The target was the late competence development protein ComFB from Marinospirillum, with the sequence: MVTENVHNYYETELKSLINTDPRLRGKSSDYVEDVICLTLNQLPSFYVRFDVDATAYMAEDDIISIQDRLKAALGEAIKQVDAYPHEPD

The starting design was a helical minibinder of 94 residues, with the sequence: SLNLAEKAELVKEVVKRVMRKLRPLVKPEEVDLLERLLELLGIFFLNGGANATEEQKQKLRNKVREIMLAHGISEEDVEEAADELFGDTQAIIQ

The two are predicted to dock like this:
């Protein structure tokens, strides 16, 4: 079993999205980490070695819908953290 | 050196330049979709960086070619656009 480079496809894409989302600017690391956890927990497990390999097999609609699904999950996570500060792990 | 977010902004600029050439070749209603796809795939290429094999890079290039062809762009224009996108993005990775 080759596990060294196995990761969840959504983790890399989410971190890139968060870096450019104005709703997260100026927020504490605790806030951002809570948002990340809540976002990823809404998404299915999608383990890949390289994002490029996974993307190469996707249709255009799948590529776009994954991005839209990620954005929607992020929006829900922000609403939930704002409603319930100090969420436990 | 440049962090990943800064490199991603440069990739978006490359995509804008490529789209300036492609926009007159694509149905107006498909322009925004094509630009979104090229940005996502350019960022995927960036994220693979130095760790991606040549085979993986070629798979992504082929995917981009297929997308452009599906939007009605000629094979000649596809090759020029792909060369620009991936050549400039490779320079950003380095």
């Amino acid at each position: 079993m080759v596990t060294e480079n196995v990761h969840n496809y959504y983790e890399t894409e989410l971190k890139s999205l968060i870096n450019t989302d104005p709703r997260l600017r100026g927020k504490s690391s605790d806030y951002v980490e809570d948002v990340i956890c809540l976002t990823l927990n809404q998404l299915p497990s999608f383990y890949v070695r390289f994002d490029v390999d996974a993307t190469a097999y996707m249709a255009e609609d799948d590529i776009i819908s994954i991005q839209d699904r990620l954005k929607a999950a992020l929006g829900e996570a922000i609403k939930q953290v704002d409603a319930y500060p100090h969420e436990p792990d | 050196s440049l962090n990943l977010a800064e490199k991603a902004e440069l990739v978006k600029e490359v995509v804008k330049r490529v789209m300036r050439k492609l926009r007159p070749l694509v149905k107006p209603e498909e322009v925004d979709l094509l630009e979104r796809l090229l940005e996502l795939l350019g960022i995927f290429f960036l994220n693979g960086g130095a760790n991606a094999t040549e085979e993986q890079k070629q798979k992504l290039r082929n995917k981009v070619r297929e997308i452009m062809l599906a939007h009605g762009i000629s094979e000649e224009d596809v090759e020029e656009a792909a060369d620009e996108l991936f050549g400039d993005t490779q320079a950003i990775i380095q």

The site on ComFB was largely helical and rich in acidic residues. The target's Ile63 and Ile64 formed a hydrophobic patch bordered by Glu60, Asp61 and Asp68, while its Val52 lay between Asp51 and Asp53. The binder met this surface mainly through its second and third helices. All structures were computed, and each outcome was a prediction from a modeled interface, not a measurement. Every variant was compared with the parent sequence, meaning the best design up to that point.

The first variant combined R36N and L37K in the binder's second helix. Arg36 had rested on the target's Ile64 and formed a salt bridge with its Asp68, while Leu37 had covered the target's Glu60, Ile63 and Ile64. The predicted verdict on the pair was reduced binding. The complex could not be modeled reliably. A lost ion pair and a charge placed on a hydrophobic patch were both plausible causes.

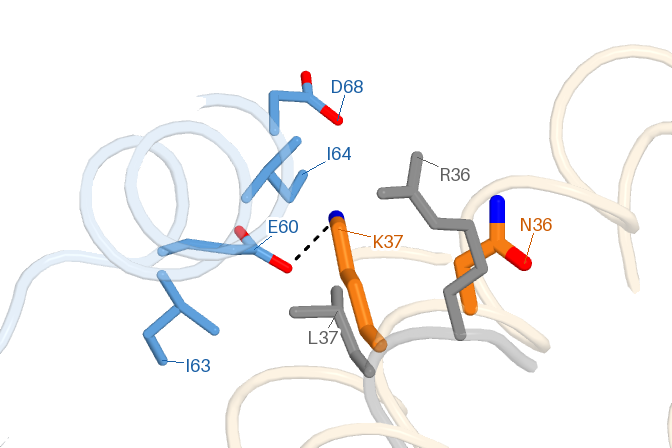
R36N and L37K near the target's Glu60, Ile63, Ile64 and Asp68, with old side chains in gray, new ones in orange and target residues in blue. Here and below, any dashes link polar atoms that lie close in one sampled model; only those that persist from model to model count as bonds in the text.

The mutation L33K, a turn earlier on the same helix, replaced a leucine that had leaned on the target's Ile64. Carrying it, the binder was predicted to bind more strongly than the parent sequence. Lys33 kept that contact, lay against the target's Glu60 and formed salt bridges with Glu60 and Asp61. Lysine probably suited this border because its methylene groups could cover the isoleucine while its amino group reached the acids. L33K was carried forward.

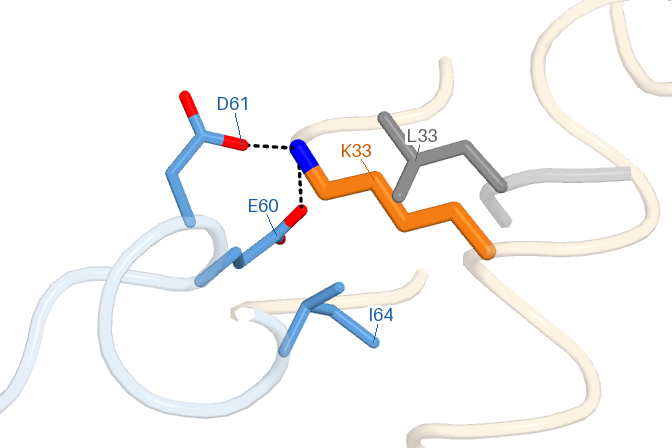
L33K beside the target's Glu60, Asp61 and Ile64.

In the third helix, K63L replaced a lysine that had touched the target's Ala56 and donated a hydrogen bond to the backbone of its Met58. The computed effect on binding was strongly detrimental, and no dependable bound arrangement emerged. A leucine side chain cannot donate a hydrogen bond, which suggested that nonpolar contact alone was insufficient here.

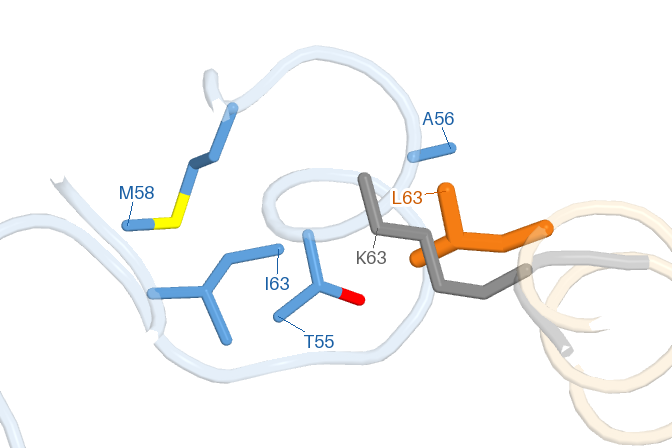
K63L among the target's Thr55, Ala56, Met58 and Ile63.

R36N was then made alone. The binder's Arg36 had contacted the target's Ile64, hydrogen-bonded to Gln67 and paired with Asp68, close to the like charge of Lys71. The variant's predicted affinity was lower than that of the parent sequence. Asn36 only grazed the target's Gln67 and Lys71. Elsewhere, the binder's Lys12 gained packing and a hydrogen bond with the target's Thr20, and the binder's Ile67 left the target's Glu60. A short, neutral amide apparently could not replace arginine's reach and charge.

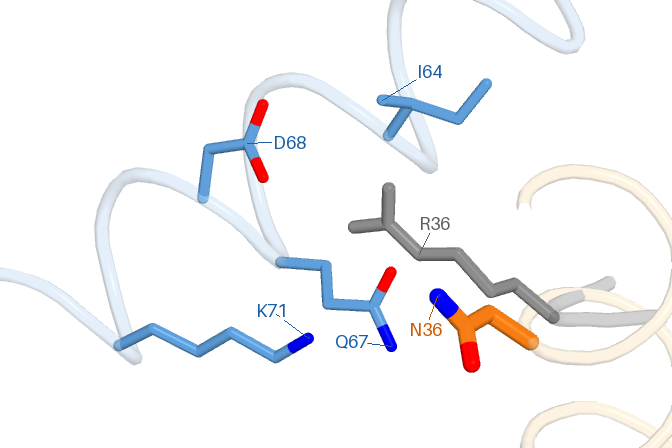
R36N with the target's Ile64, Gln67, Asp68 and Lys71.

E29K and F44H were introduced together in the second helix. Glu29 had made no persistent contact with the target, whereas Phe44 had lain against its Tyr9, Asp51 and Thr55. The modeled verdict was essentially unchanged binding, and the parent sequence was kept. Lys29 likewise found no steady partner, and His44 retained the target's Tyr9 and Asp51 but not Thr55. One flat ring may have stood in adequately for another.

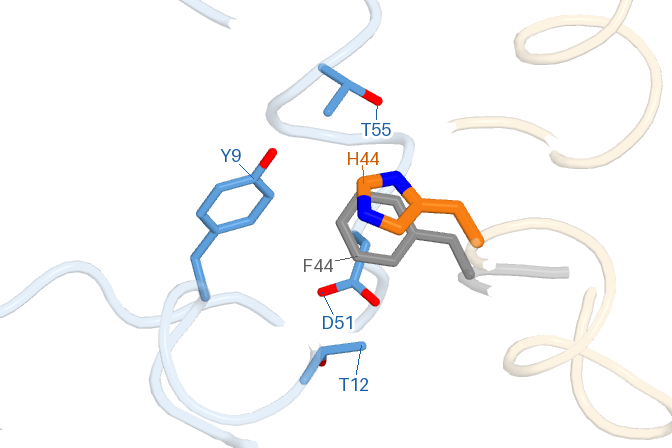
F44H near the target's Tyr9, Thr12, Asp51 and Thr55.

G48N added a side chain farther along that helix, where glycine had made no lasting target contact. With this mutation, the binder was expected to bind far more strongly than the parent sequence. Asn48 merely brushed the target's Thr12, Glu13, Asp51 and Val52. Meanwhile the binder's Leu40 settled onto the target's Ile63 and Ile64, and Lys33 gave up its packing against the target's Glu60. The light contacts of Asn48 hardly explained so large a gain, although a reseating of the helix may have contributed. G48N joined L33K in the parent sequence.

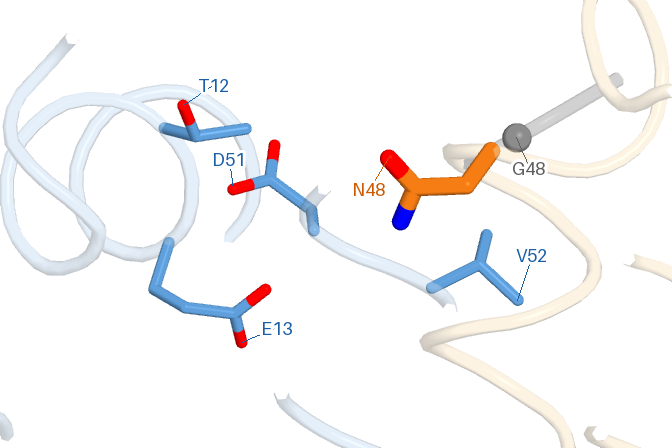
G48N by the target's Thr12, Glu13, Asp51 and Val52, with the old binder superimposed on the new pose.

Another variant paired R36V with L37D. The binder's Arg36 had bridged to the target's Asp68, and Leu37 had sat over the target's Glu60, Ile63 and Ile64. The predicted effect on binding was severely detrimental, and the binder could not be placed with confidence. Aspartate would have brought a negative charge to a nonpolar patch beside a glutamate, and valine could form no salt bridge, but their shares of the loss were not separable.

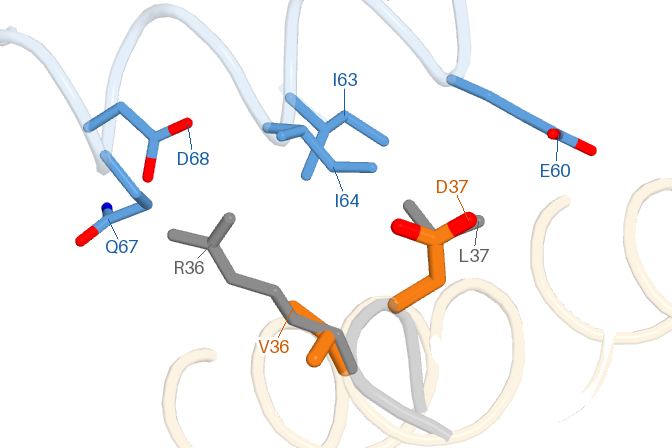
R36V and L37D overlaid on the earlier pose, with the target's Glu60, Ile63, Ile64, Gln67 and Asp68.

K63A put a methyl group in place of the binder lysine that had contacted the target's Ala56 and the backbone of its Met58. Computed affinity fell far below that of the parent sequence, again without a trustworthy model of the complex. Since both small and large nonpolar residues fared poorly, the position probably depended on lysine's charged, hydrogen-bonding tip.

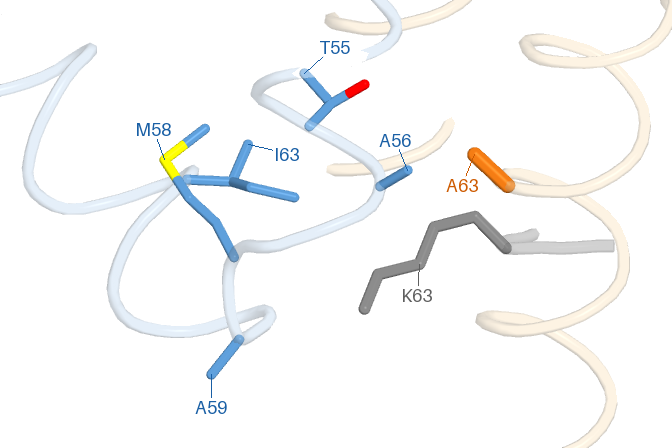
K63A amid the target's Thr55, Ala56, Met58, Ala59 and Ile63.

L40N changed a second-helix leucine that had spanned the target's Ile63, Ile64 and Gln67. The verdict was a predicted reduction in binding. Asn40 kept only Gln67, although the binder's neighboring Leu41 came into contact with the target's Ile63. Asparagine resembles leucine in shape, so its polarity was the likely difficulty: isoleucine side chains offer an amide no hydrogen bonds in exchange for the water it sheds.

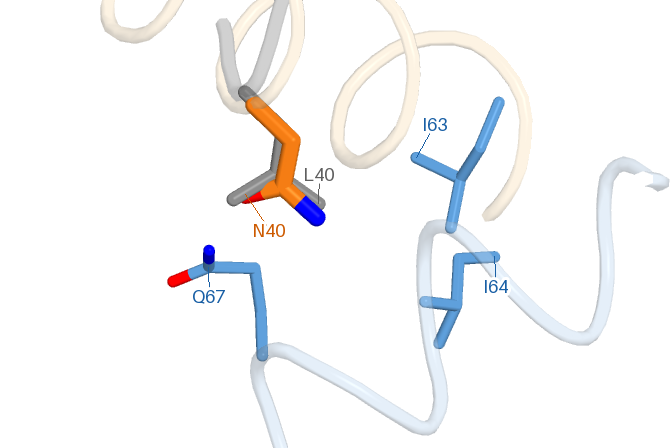
L40N facing the target's Ile63, Ile64 and Gln67.

L37H altered only the binder leucine that had covered the target's Glu60, Ile63 and Ile64. Carrying it, the design was predicted to be a far weaker binder than the parent sequence. Its bound position was too uncertain to assign contacts. A rigid, polar ring presumably matched the isoleucines poorly, a reading consistent with the earlier double mutations that had placed lysine or aspartate here.

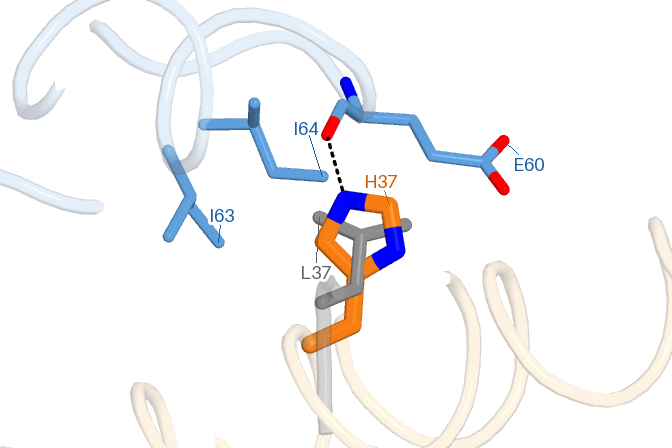
L37H opposite the target's Glu60, Ile63 and Ile64.

K33N and F44S were combined next. The binder's Lys33 had paired with the target's Glu60 and Asp61 and touched Ile64, while Phe44 had lain across the target's Glu13, Asp51, Val52 and Thr55. The modeled effect on binding was strongly detrimental. Asn33 held no steady contact, and Ser44 scarcely reached the target's Thr55. The binder's Leu40 also left both target isoleucines, although Arg36 gained contact with the target's Ile64. Loss of the charge, the ring or both could have been responsible.

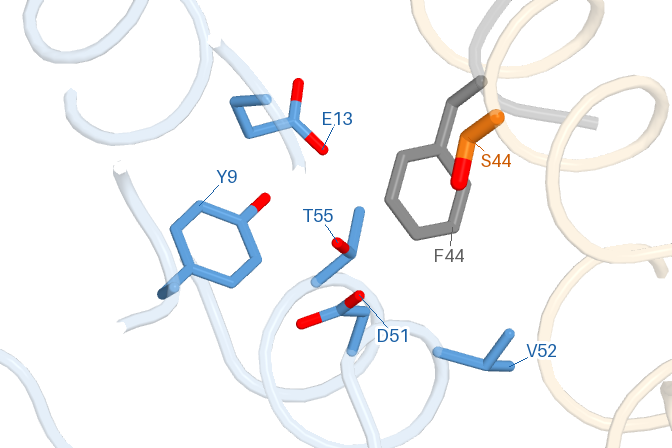
F44S with the target's Tyr9, Glu13, Asp51, Val52 and Thr55.

In the third helix, L60M accompanied I67L. Leu60 had lightly touched the target's Val52 and Thr55, and Ile67 had rested against the target's Glu60. The variant's expected affinity was lower than that of the parent sequence. Met60 packed against Val52, Leu67 kept the contact with Glu60, and the binder's His71 gained packing on that same glutamate. These contacts did not explain the decline.

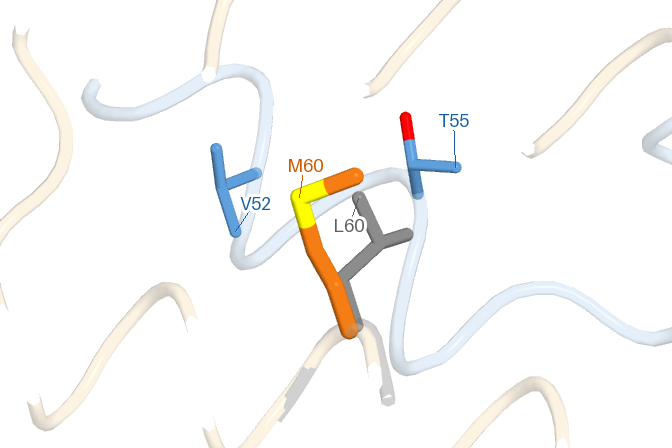
L60M next to the target's Val52 and Thr55.

R36F placed an aromatic ring where the binder's arginine had paired with the target's Asp68, near its Lys71. The computed verdict was greatly reduced binding. Phe36 lay on the target's Ile64, but the salt bridge was gone, and the binder's Leu40 lost both target isoleucines. Taken with R36N, this suggested that the ion pair was worth more than either added nonpolar surface or relief from the nearby positive charge.

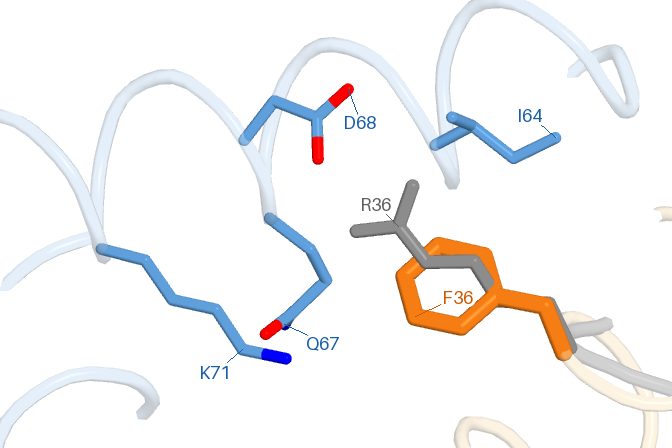
R36F alongside the target's Ile64, Gln67, Asp68 and Lys71.

K33G was paired with L40V in the second helix. Lys33 had engaged the target's Glu60, Asp61 and Ile64, and Leu40 its Ile63, Ile64 and Gln67. With both mutations, the binder was expected to bind much more weakly than the parent sequence. No reliable complex was obtained. Glycine removed the charged side chain, valine shortened the hydrophobic one, and both favor helices less than the residues they replaced, so several causes were possible.

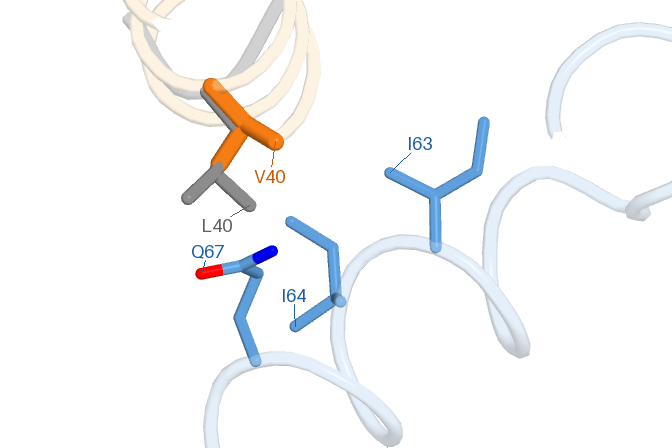
L40V near the target's Ile63, Ile64 and Gln67.

L4M, in the first helix, came with H71R, in the third. Leu4 had contacted the target's Asn19, and His71 had hydrogen-bonded to the target's Glu60. The predicted effect on binding was favorable. Met4 only skimmed the target's Asn19 and Thr20, whereas Arg71 formed a salt bridge with Glu60. The new ion pair offered a plausible explanation, though neither mutation was tested alone. Both were carried into the parent sequence.

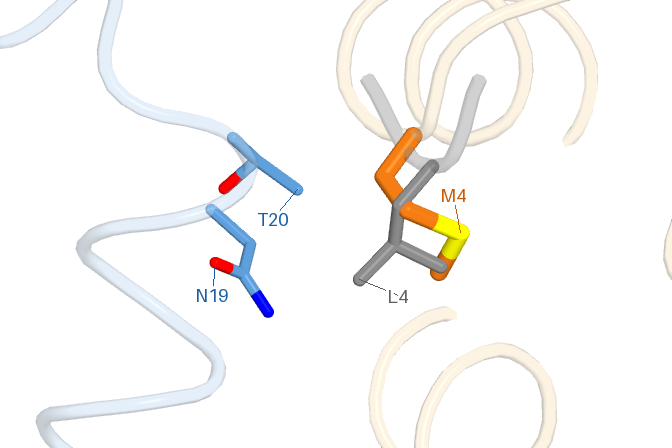
L4M beside the target's Asn19 and Thr20.

K59R exchanged a third-helix lysine that had formed a salt bridge with the target's Asp53. Modeled affinity was similar to that of the parent sequence, which was retained. Arg59 made the same bridge, while the binder's Ala8 lost contact with the target's Thr20. Either basic side chain seemed able to serve the aspartate.

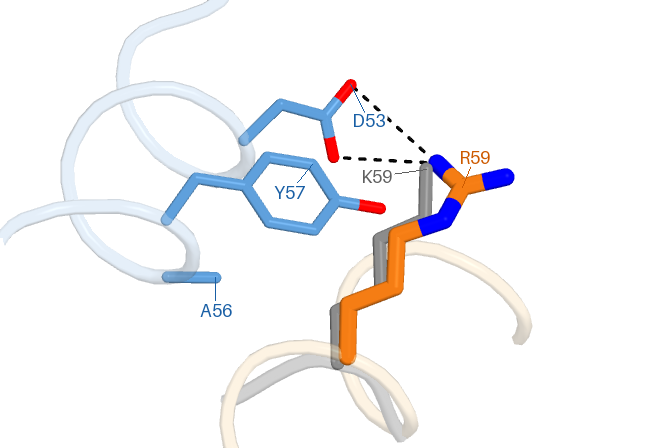
K59R with the target's Asp53, Ala56 and Tyr57.

N47R replaced a second-helix asparagine that had rested on the target's Ser16. The predicted verdict was reduced binding. Yet Arg47 kept that contact, added a hydrogen bond to the serine and formed a salt bridge with the target's Glu13. The binder's Ala8 left the target's Thr20, but it had also done so with K59R at no evident cost. The contacts therefore left the result unexplained, although desolvating and ordering a long charged side chain may have outweighed the new bonds.

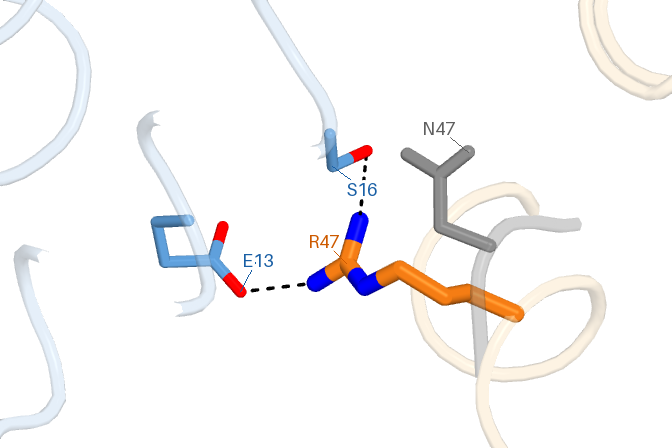
N47R by the target's Glu13 and Ser16.

P24K changed a first-helix proline that had no consistent contact with the target. Carrying it, the binder was predicted to bind about as well as the parent sequence, and the mutation was not kept. Lys24 found no stable partner either, and the binder's Ala8 again lost the target's Thr20. The position was probably too remote for the added charge to matter.

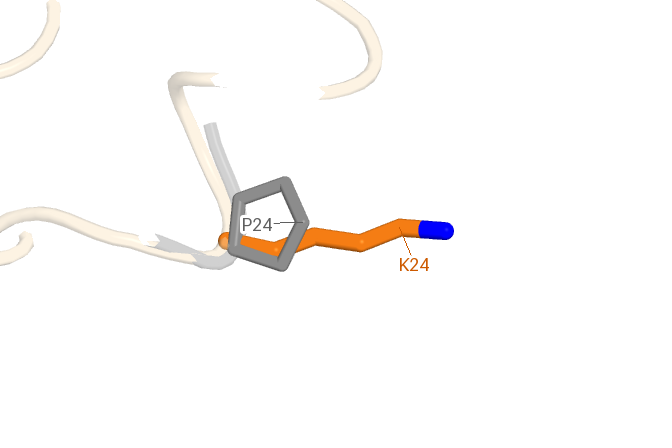
P24K, with no target residue near enough to be drawn.

K59S and I67L were made together in the third helix. Lys59 had paired with the target's Asp53, and Ile67 had touched the target's Glu60. The computed effect on binding was strongly detrimental. Ser59 made only glancing contact with the target's Ala56, while Leu67 stayed against Glu60. The missing salt bridge was a likely contributor, but I67L had also appeared in an earlier unfavorable variant and could not be excluded.

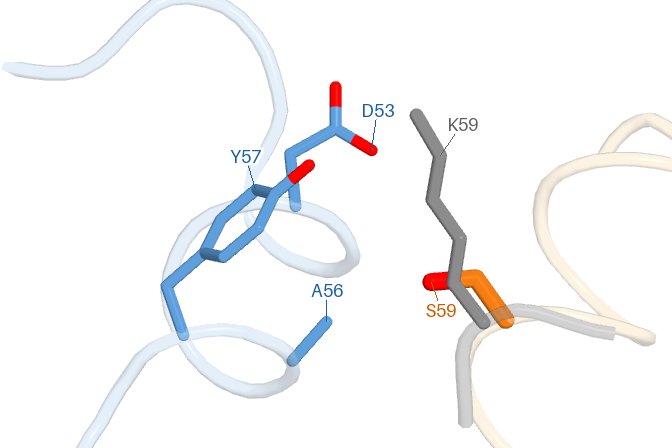
K59S near the target's Asp53, Ala56 and Tyr57.

The best design overall carried L4M, L33K, G48N and H71R, and was predicted to bind far better than the starting design, through a confidently modeled interface. Its sequence was: SLNMAEKAELVKEVVKRVMRKLRPLVKPEEVDKLERLLELLGIFFLNNGANATEEQKQKLRNKVREIMLARGISEEDVEEAADELFGDTQAIIQ

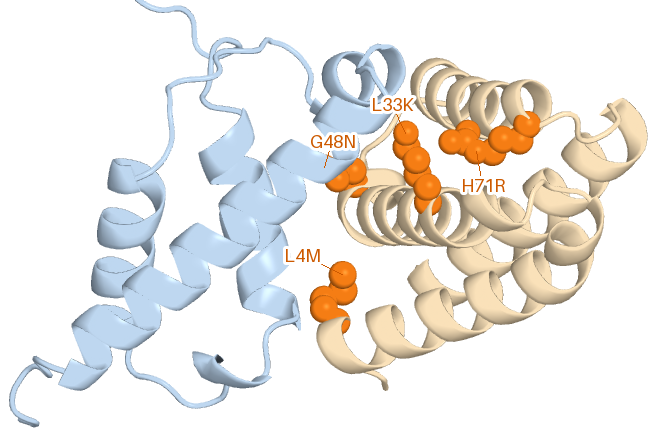
The whole final complex, with the target in pale blue, the binder in pale orange and the side chains that differ from the start as orange spheres.

The predictions favored a binder that covered the target's Ile63 and Ile64 with aliphatic side chains and met the surrounding acids with long basic ones. The binder's Leu37 and Leu40 supplied the cover. Around them, Lys33 paired with the target's Glu60 and Asp61, Arg36 with its Asp68, and Arg71 with its Glu60. Binder position 59 accepted lysine or arginine opposite the target's Asp53, and position 63 preferred lysine, which could hydrogen-bond to the backbone of the target's Met58. Near the target's Asp51 and Val52, the models favored asparagine at binder position 48 and, less certainly, a flat ring at position 44.

They disfavored polar replacements at binder positions 37 and 40 and neutral ones at 36 and 63, as well as the double mutations that stripped the charge from 33 or 59 or put leucine at 67. Positive charge was not rewarded everywhere on this acidic target: it brought no predicted gain away from the interface, and at binder position 47 it lowered predicted affinity despite forming a salt bridge.